# Tuning a helical minibinder against a DUF211 protein

A histidine on a β-strand, with leucine, valine and several acidic side chains nearby, marked the binding site on the target, a DUF211 domain-containing protein from Candidatus Bathyarchaeota.

Target sequence: MERSVIRRLVLDVLKPHEPSLPEFASHVCKTPGVNSVNVMLVEMDEKTESLRVIVEGDEIDFELLKKNLGECGAVIHSVDEVVVSRPVPEGSRS

Starting minibinder, 88 residues: SKREEILRLLAAGDEEALREFMAEEFRIPEGIDSRALKRLADKAQVIIRLYFKEAASASEEERRALAEEYVGALMELLDAFAEELRRQ

Folding the sequences together gives this model.
């Protein structure tokens, strides 16, 4: 049975000014299956910020990622890119 | 007025009712596909979450001031939404 996993997401995210970008990125990066997070400030308003968030990993759980973003008060405005692939072979990670 | 209803719901601490009210106010009519309209609705969601997070640890007096501030922020988004909808 072949399955696919999410390897990369590019997200347009809206969040409040807190937490800061480093704290936000660190929080998102703790999501299981996530290996790296890149966050770029795109636009800043009085109470919100618009961010481009790039998430890469071996097997990203999108629903858990969404939940963790919500813990920071953020919402995903759009998913602008998704990369899926077959899972990384188990013997290749040691 | 919309302002008075929003202020009442913020002051009452009724997040569910406020979300329901705002969801109706930010409804995008069928047949319209606008990222700008959706973005305004999404900003409102962020602001509502922020209000209730801040209000949770606020005194009654602090909550009153917060509600006045946030009703202003939400009304600005509604006004922008109405303006953008007219452009459709």
């Amino acid at each position: 049975m072949e399955r696919s996993v999410i390897r990369r997401l590019v997200l347009d995210v809206l969040k409040p000014h807190e937490p800061s970008l480093p704290e936000f990125a660190s929080h998102v990066c703790k999501t299981p299956g996530v290996n790296s997070v890149n966050v770029m400030l795109v636009e800043m308003d009085e109470k919100t910020e618009s961010l481009r968030v790039i998430v890469e990993g071996d097997e990203i759980d999108f629903e858990l990622l969404k939940k963790n973003l919500g813990e920071c008060g953020a919402v995903i405005h759009s998913v602008d890119e998704v990369v899926v692939s077959r899972p990384v072979p188990e013997g290749s990670r040691s | 007025s919309k302002r008075e209803e929003i202020l009442r719901l913020l002051a009452a601490g009724d997040e569910e009712a406020l979300r329901e009210f705002m969801a109706e106010e930010f409804r995008i009519p069928e047949g319209i596909d606008s990222r700008a309209l959706k973005r305004l609705a999404d900003k409102a969601q962020v602001i509502i979450r922020l209000y209730f997070k801040e209000a949770a640890s606020a005194s009654e007096e602090e909550r009153r001031a917060l509600a006045e501030e946030y009703v202003g922020a939400l009304m600005e988004l509604l006004d922008a939404f109405a303006e953008e909808l007219r452009r459709q």

All structures and outcomes were computed rather than measured, with each effect judged by comparing predicted interfaces.

The binder's helix 3 lay against that histidine, H77, and the target's strand residues D12, L14 and V75. Helix 4 met the target loop bearing D45, E46 and K47. Each step swapped one or more binder residues in the best design so far, called the incumbent.

## Step 1: K43N

In models of the complex, the K43N variant bound far less favorably than the incumbent. On helix 3, K43 had rested against target L14 and formed a salt bridge with target D45. The short, neutral asparagine only grazed target G73, and the binder sat in a different pose, suggesting that the lysine helped position the helix.

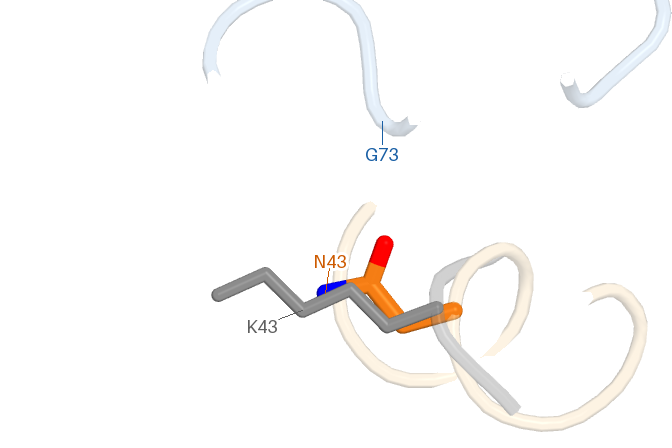
K43N near target G73, with the old binder laid onto the new pose (old side chain gray, new one orange, target residues blue). These views use one predicted model apiece and draw its polar contacts as dashes; only those that persist from model to model count as bonds in the text.

## Step 2: I47H

Predicted affinity declined steeply with I47H. Both side chains lay against target K47 from helix 3, but the binder's A73 lost its own contact with that lysine. The polar ring may have disturbed the way the two helices fitted around it.

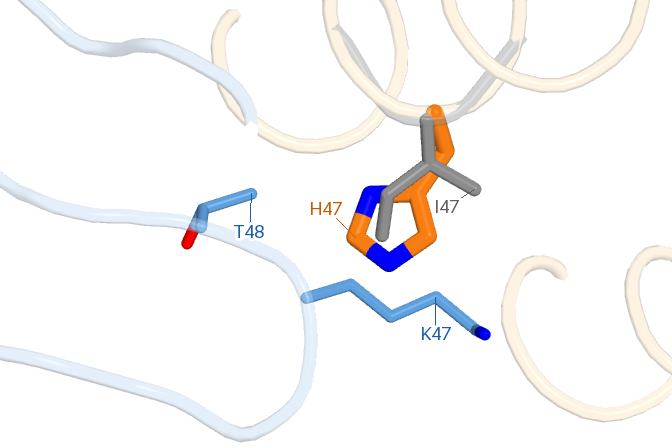
I47H with target K47 and T48.

## Step 3: K43I

Upon K43I, the complex was predicted to form less readily. The pose changed again, with isoleucine touching target G73 in place of L14 and D45. A hydrophobic side chain apparently could not replace lysine's combination of reach and charge.

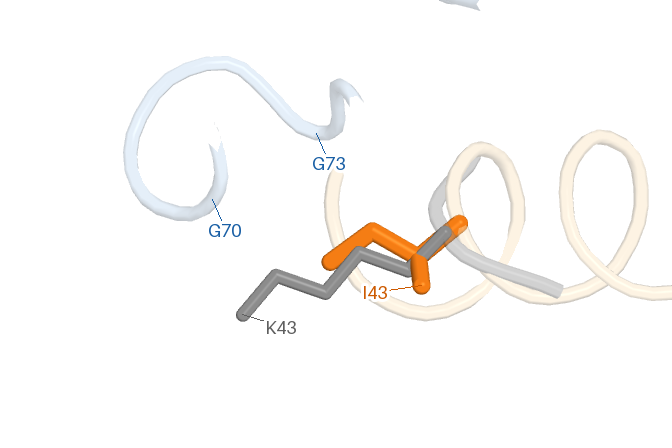
K43I near target G70 and G73, with the old binder laid onto the new pose.

## Step 4: R39N+V46E

The R39N+V46E variant was modelled as binding far less favorably than the incumbent. Binder R39 had paired with target D12, hydrogen-bonded to S50 and leaned on H77. Binder V46 had nestled among target L14, K15, P16, T48 and V75.

The variant could not be placed reliably. Losing a salt bridge and pushing a carboxylate into a largely nonpolar patch were both plausible costs, but their shares could not be separated.

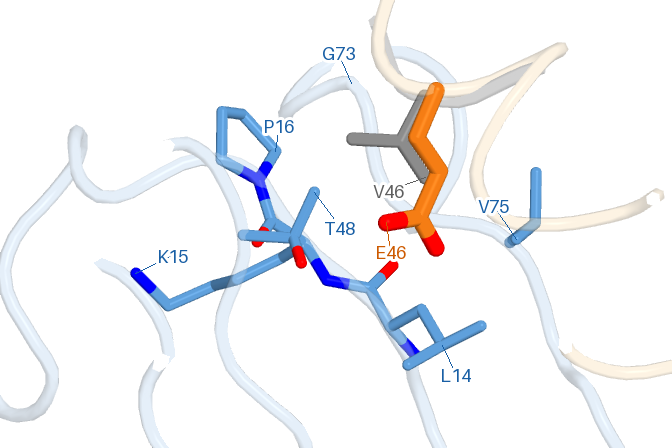
V46E laid onto the earlier design's pose, with target L14, K15, P16, T48, G73 and V75.

## Step 5: A73S+E76R

Predicted affinity improved with A73S+E76R, and this variant became the incumbent. On helix 4, E76 had held a negative charge close to target E46, and arginine replaced that likely repulsion with a salt bridge. Binder S73 kept alanine's contact with target K47 and added a hydrogen bond to E46. Both swaps suited the same acidic residue, so neither could be credited alone.

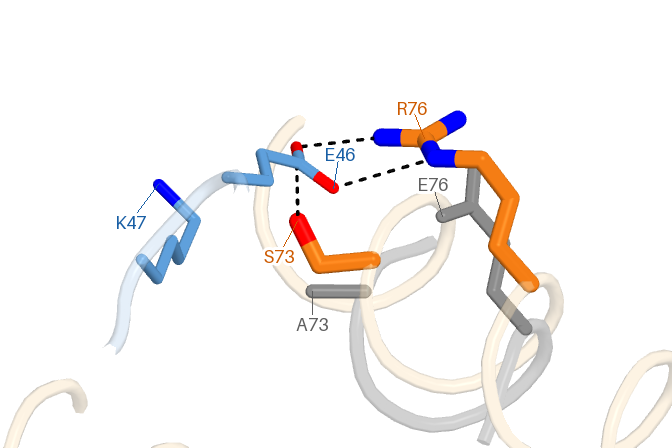
A73S+E76R with target E46 and K47.

## Step 6: K43T+R76Y

With K43T+R76Y, the complex was expected to form far less readily. The swaps removed the positive charges that had paired with target D45 and E46, along with the long lysine stem that lay on target L14. No trustworthy pose emerged, so a poorer charge match to the loop remained an inference.

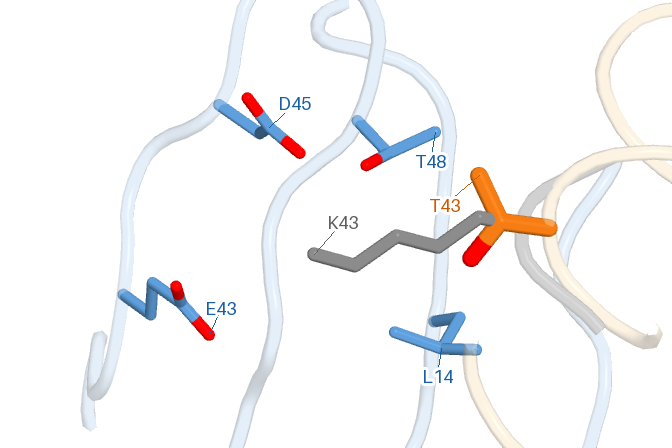
K43T laid onto the earlier design's pose, with target L14, E43, D45 and T48.

## Step 7: K38F+S73H

In the computed complex, K38F+S73H bound less favorably than the incumbent. Binder K38 had lain against target H77 and hydrogen-bonded to its backbone, whereas phenylalanine, with no side-chain donor, hardly reached it. Binder H73 touched target E46 and K47 but lacked serine's hydrogen bond, and binder E69 stopped packing against K47. Either swap could have caused the decline.

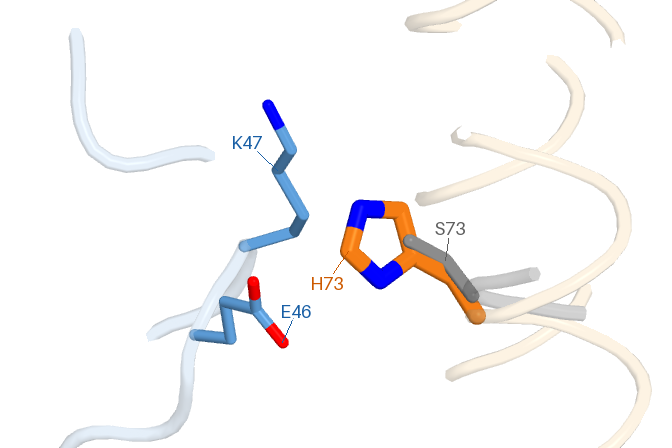
S73H with target E46 and K47.

## Step 8: I47V

Predicted affinity was about unchanged by I47V, and the incumbent kept isoleucine. Valine, also β-branched and nonpolar, still rested on target K47. Set beside the histidine result, this suggested that a compact aliphatic shape mattered more than isoleucine's extra carbon.

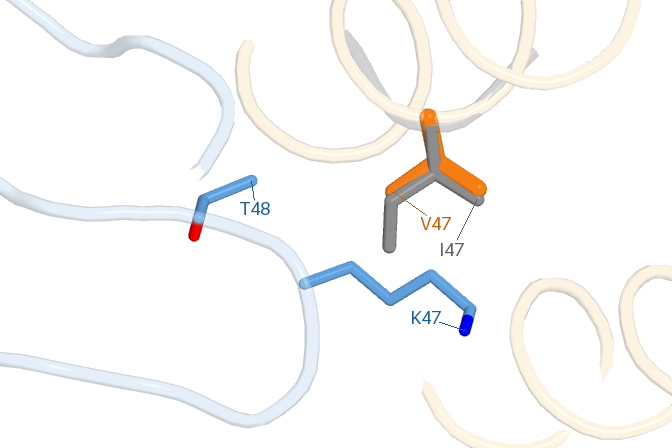
I47V with target K47 and T48.

## Step 9: K38H+Y70E

Upon K38H+Y70E, the modelled complex formed far less readily. Binder H38 only brushed target H77, without lysine's bond to the backbone. On helix 4, Y70 had supported target K47, but glutamate found no lasting contact despite its complementary charge. Both losses may have contributed.

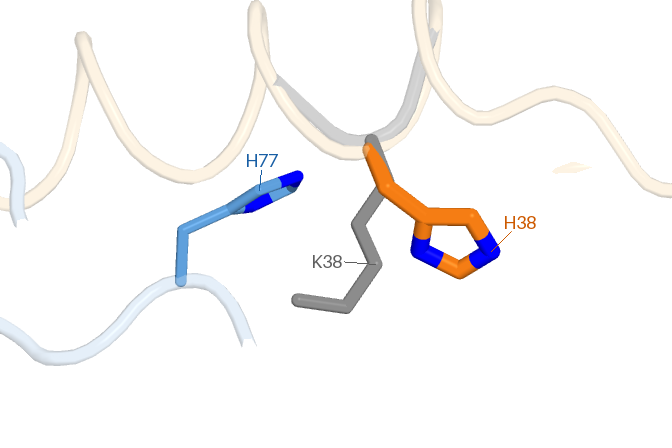
K38H with target H77.

## Step 10: D42L

The D42L variant was predicted to bind more favorably and became the incumbent. On helix 3, D42 had touched target L14 and hydrogen-bonded to H77. Leucine gave up that bond and packed against target L14, V75 and H77.

Nearby, binder R35 gained packing and a backbone hydrogen bond with target H77, and binder R39 reached target L14, although binder R49 lost its bond to the backbone of target A74. Leucine probably suited this hydrophobic patch better than a carboxylate, which is costly to strip of water.

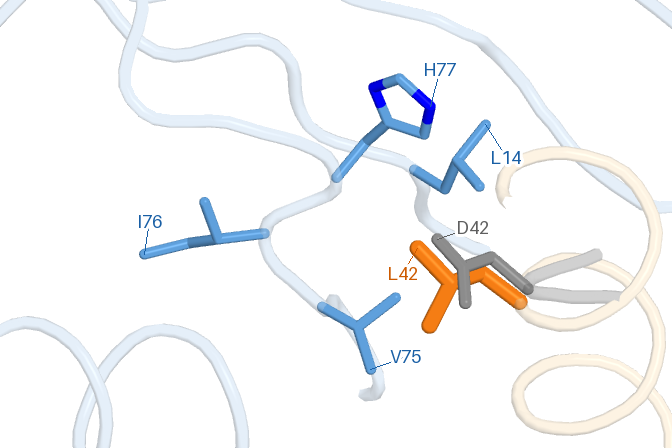
D42L with target L14, V75, I76 and H77.

## Step 11: L42F

Computed affinity fell far below the incumbent's with L42F. Phenylalanine still met target V75 and H77 but no longer L14, and binder R35 and K38 lost their backbone hydrogen bonds with H77. The ring seemed too bulky or rigid to let its neighbors settle, so hydrophobicity alone did not appear sufficient.

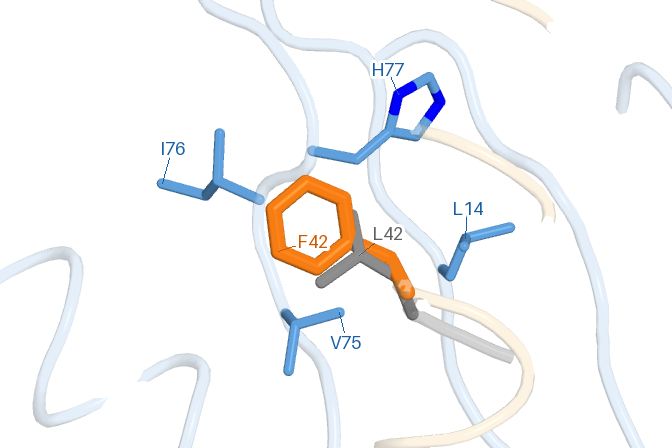
L42F with target L14, V75, I76 and H77.

## Step 12: R35T

After R35T, the complex was predicted to form less readily. From helix 3, R35 had formed salt bridges with target D12 and D80, a hydrogen bond to S78 and a backbone hydrogen bond with H77. Threonine retained only the packing against H77, presumably lacking the length and charge for the rest.

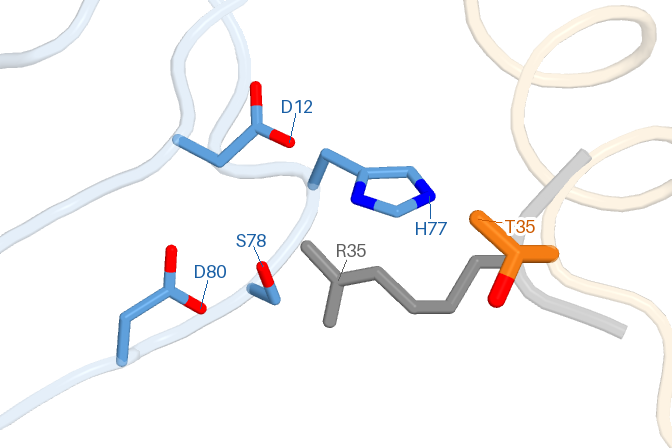
R35T with target D12, H77, S78 and D80.

## Step 13: K43Y+R76K

In the models, K43Y+R76K bound far less favorably than the incumbent. Its pose was too uncertain for contacts to be read. Binder K76 kept a charge that could in principle pair with target E46, whereas binder Y43 could not replace the salt bridge to target D45. The earlier single swaps made the loss of K43 the likelier cause, though R76K was never tested alone.

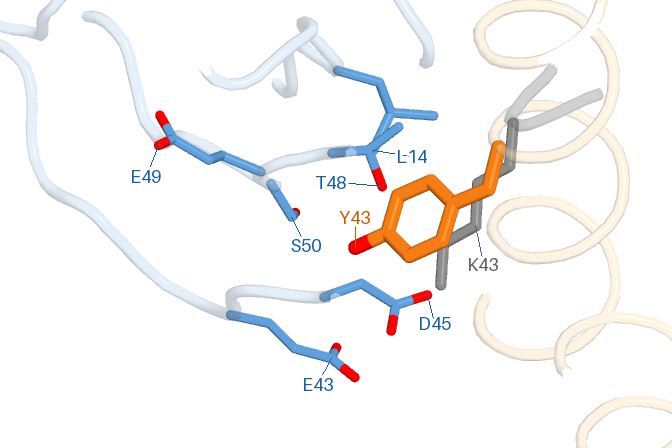
K43Y with target L14, E43, D45, T48, E49 and S50.

## Step 14: R49K

Expected affinity stayed about level with R49K, and the incumbent was retained. Like arginine, lysine at this helix 3 position hydrogen-bonded to the backbone of target G70 and lay against G73. Either long, basic side chain seemed adequate.

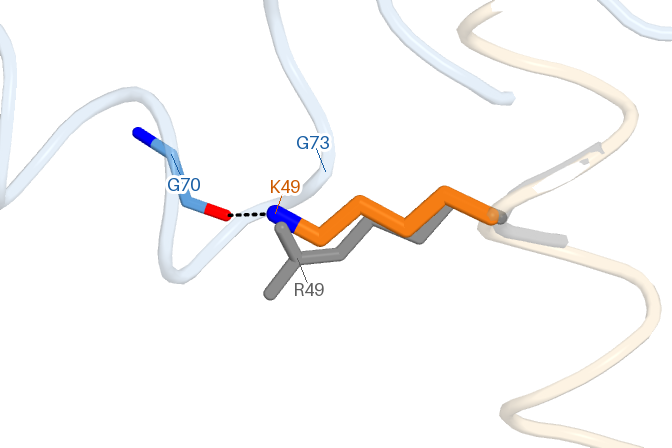
R49K with target G70 and G73.

## Step 15: R35V

Upon R35V, the computed complex formed less readily. Valine just skimmed target H77 and made none of arginine's polar links to target D12, S78 or D80. Polar threonine and nonpolar valine had now both fallen short, pointing to the lost arginine network as the shared cause.

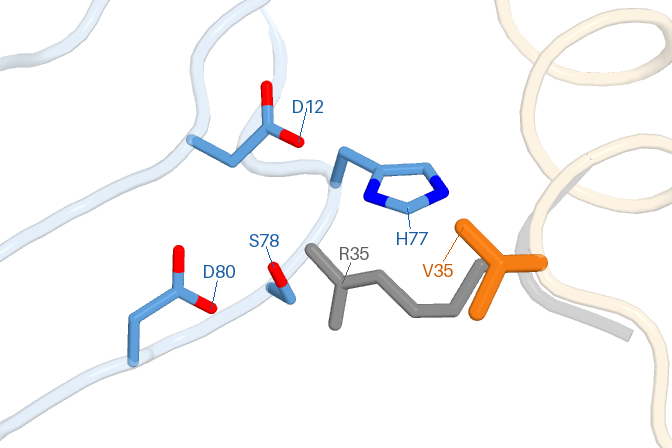
R35V with target D12, H77, S78 and D80.

## Step 16: L10A+R39K

The L10A+R39K variant was predicted to bind about as favorably as the incumbent and was not carried forward. Binder position 10, on helix 1, had no persistent target contact before or after. Binder K39 preserved the contacts with target L14, S50 and H77, but its salt bridge went to target E43 instead of D12. One acidic partner may have compensated for the other.

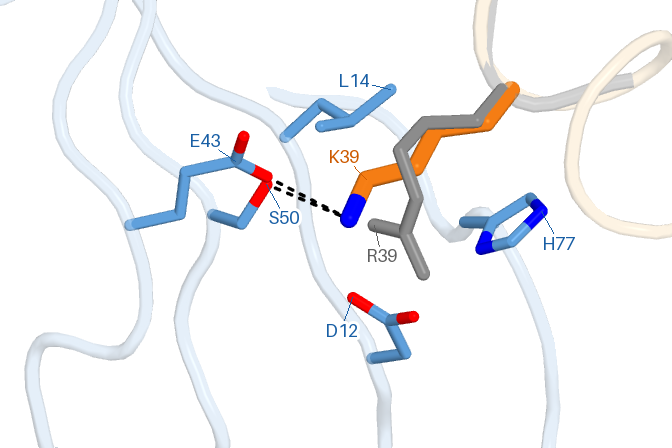
R39K with target D12, L14, E43, S50 and H77.

## The final design

The best design was the incumbent from step 10. It carried D42L+A73S+E76R and was predicted to bind far more favorably than the start, with a confidently modelled interface.

Final sequence: SKREEILRLLAAGDEEALREFMAEEFRIPEGIDSRALKRLALKAQVIIRLYFKEAASASEEERRALAEEYVGSLMRLLDAFAEELRRQ

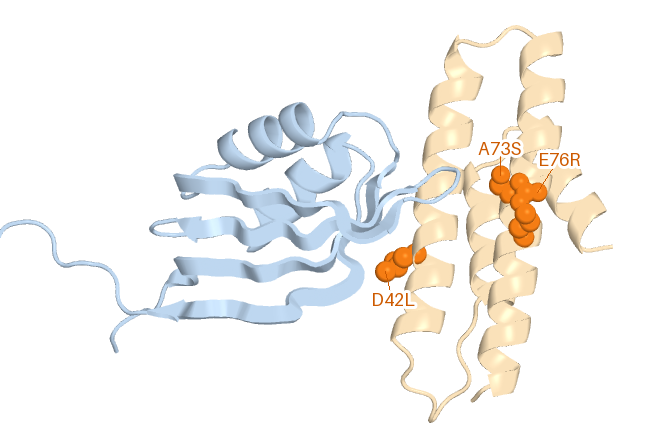
The whole final complex, with the target pale blue, the binder pale orange and the side chains changed by D42L+A73S+E76R as orange spheres.

## What this target wants from a binder

At the center, the predictions favored medium-sized aliphatic side chains, with binder L42 and V46 covering the patch around target L14 and V75. At position 42, leucine outperformed both aspartate and phenylalanine.

Around that patch, they favored long, basic side chains: binder R35 for target D12 and D80, and binder K43 for target D45. Binder K38 bonded to the backbone of target H77, though it was only changed in paired swaps. Lysine appeared to serve about as well as arginine at binder positions 39 and 49.

At the loop, they favored binder S73 and R76 together, a hydroxyl and a positive charge facing target E46. Target K47 was cradled by binder Y70 and by isoleucine or valine at binder position 47.

The predictions argued against short, neutral residues at binder position 35, a bulky ring at 42, histidine at 47 and loss of the lysine at 43. Less directly, paired swaps also counted against glutamate at binder positions 46, 70 and 76.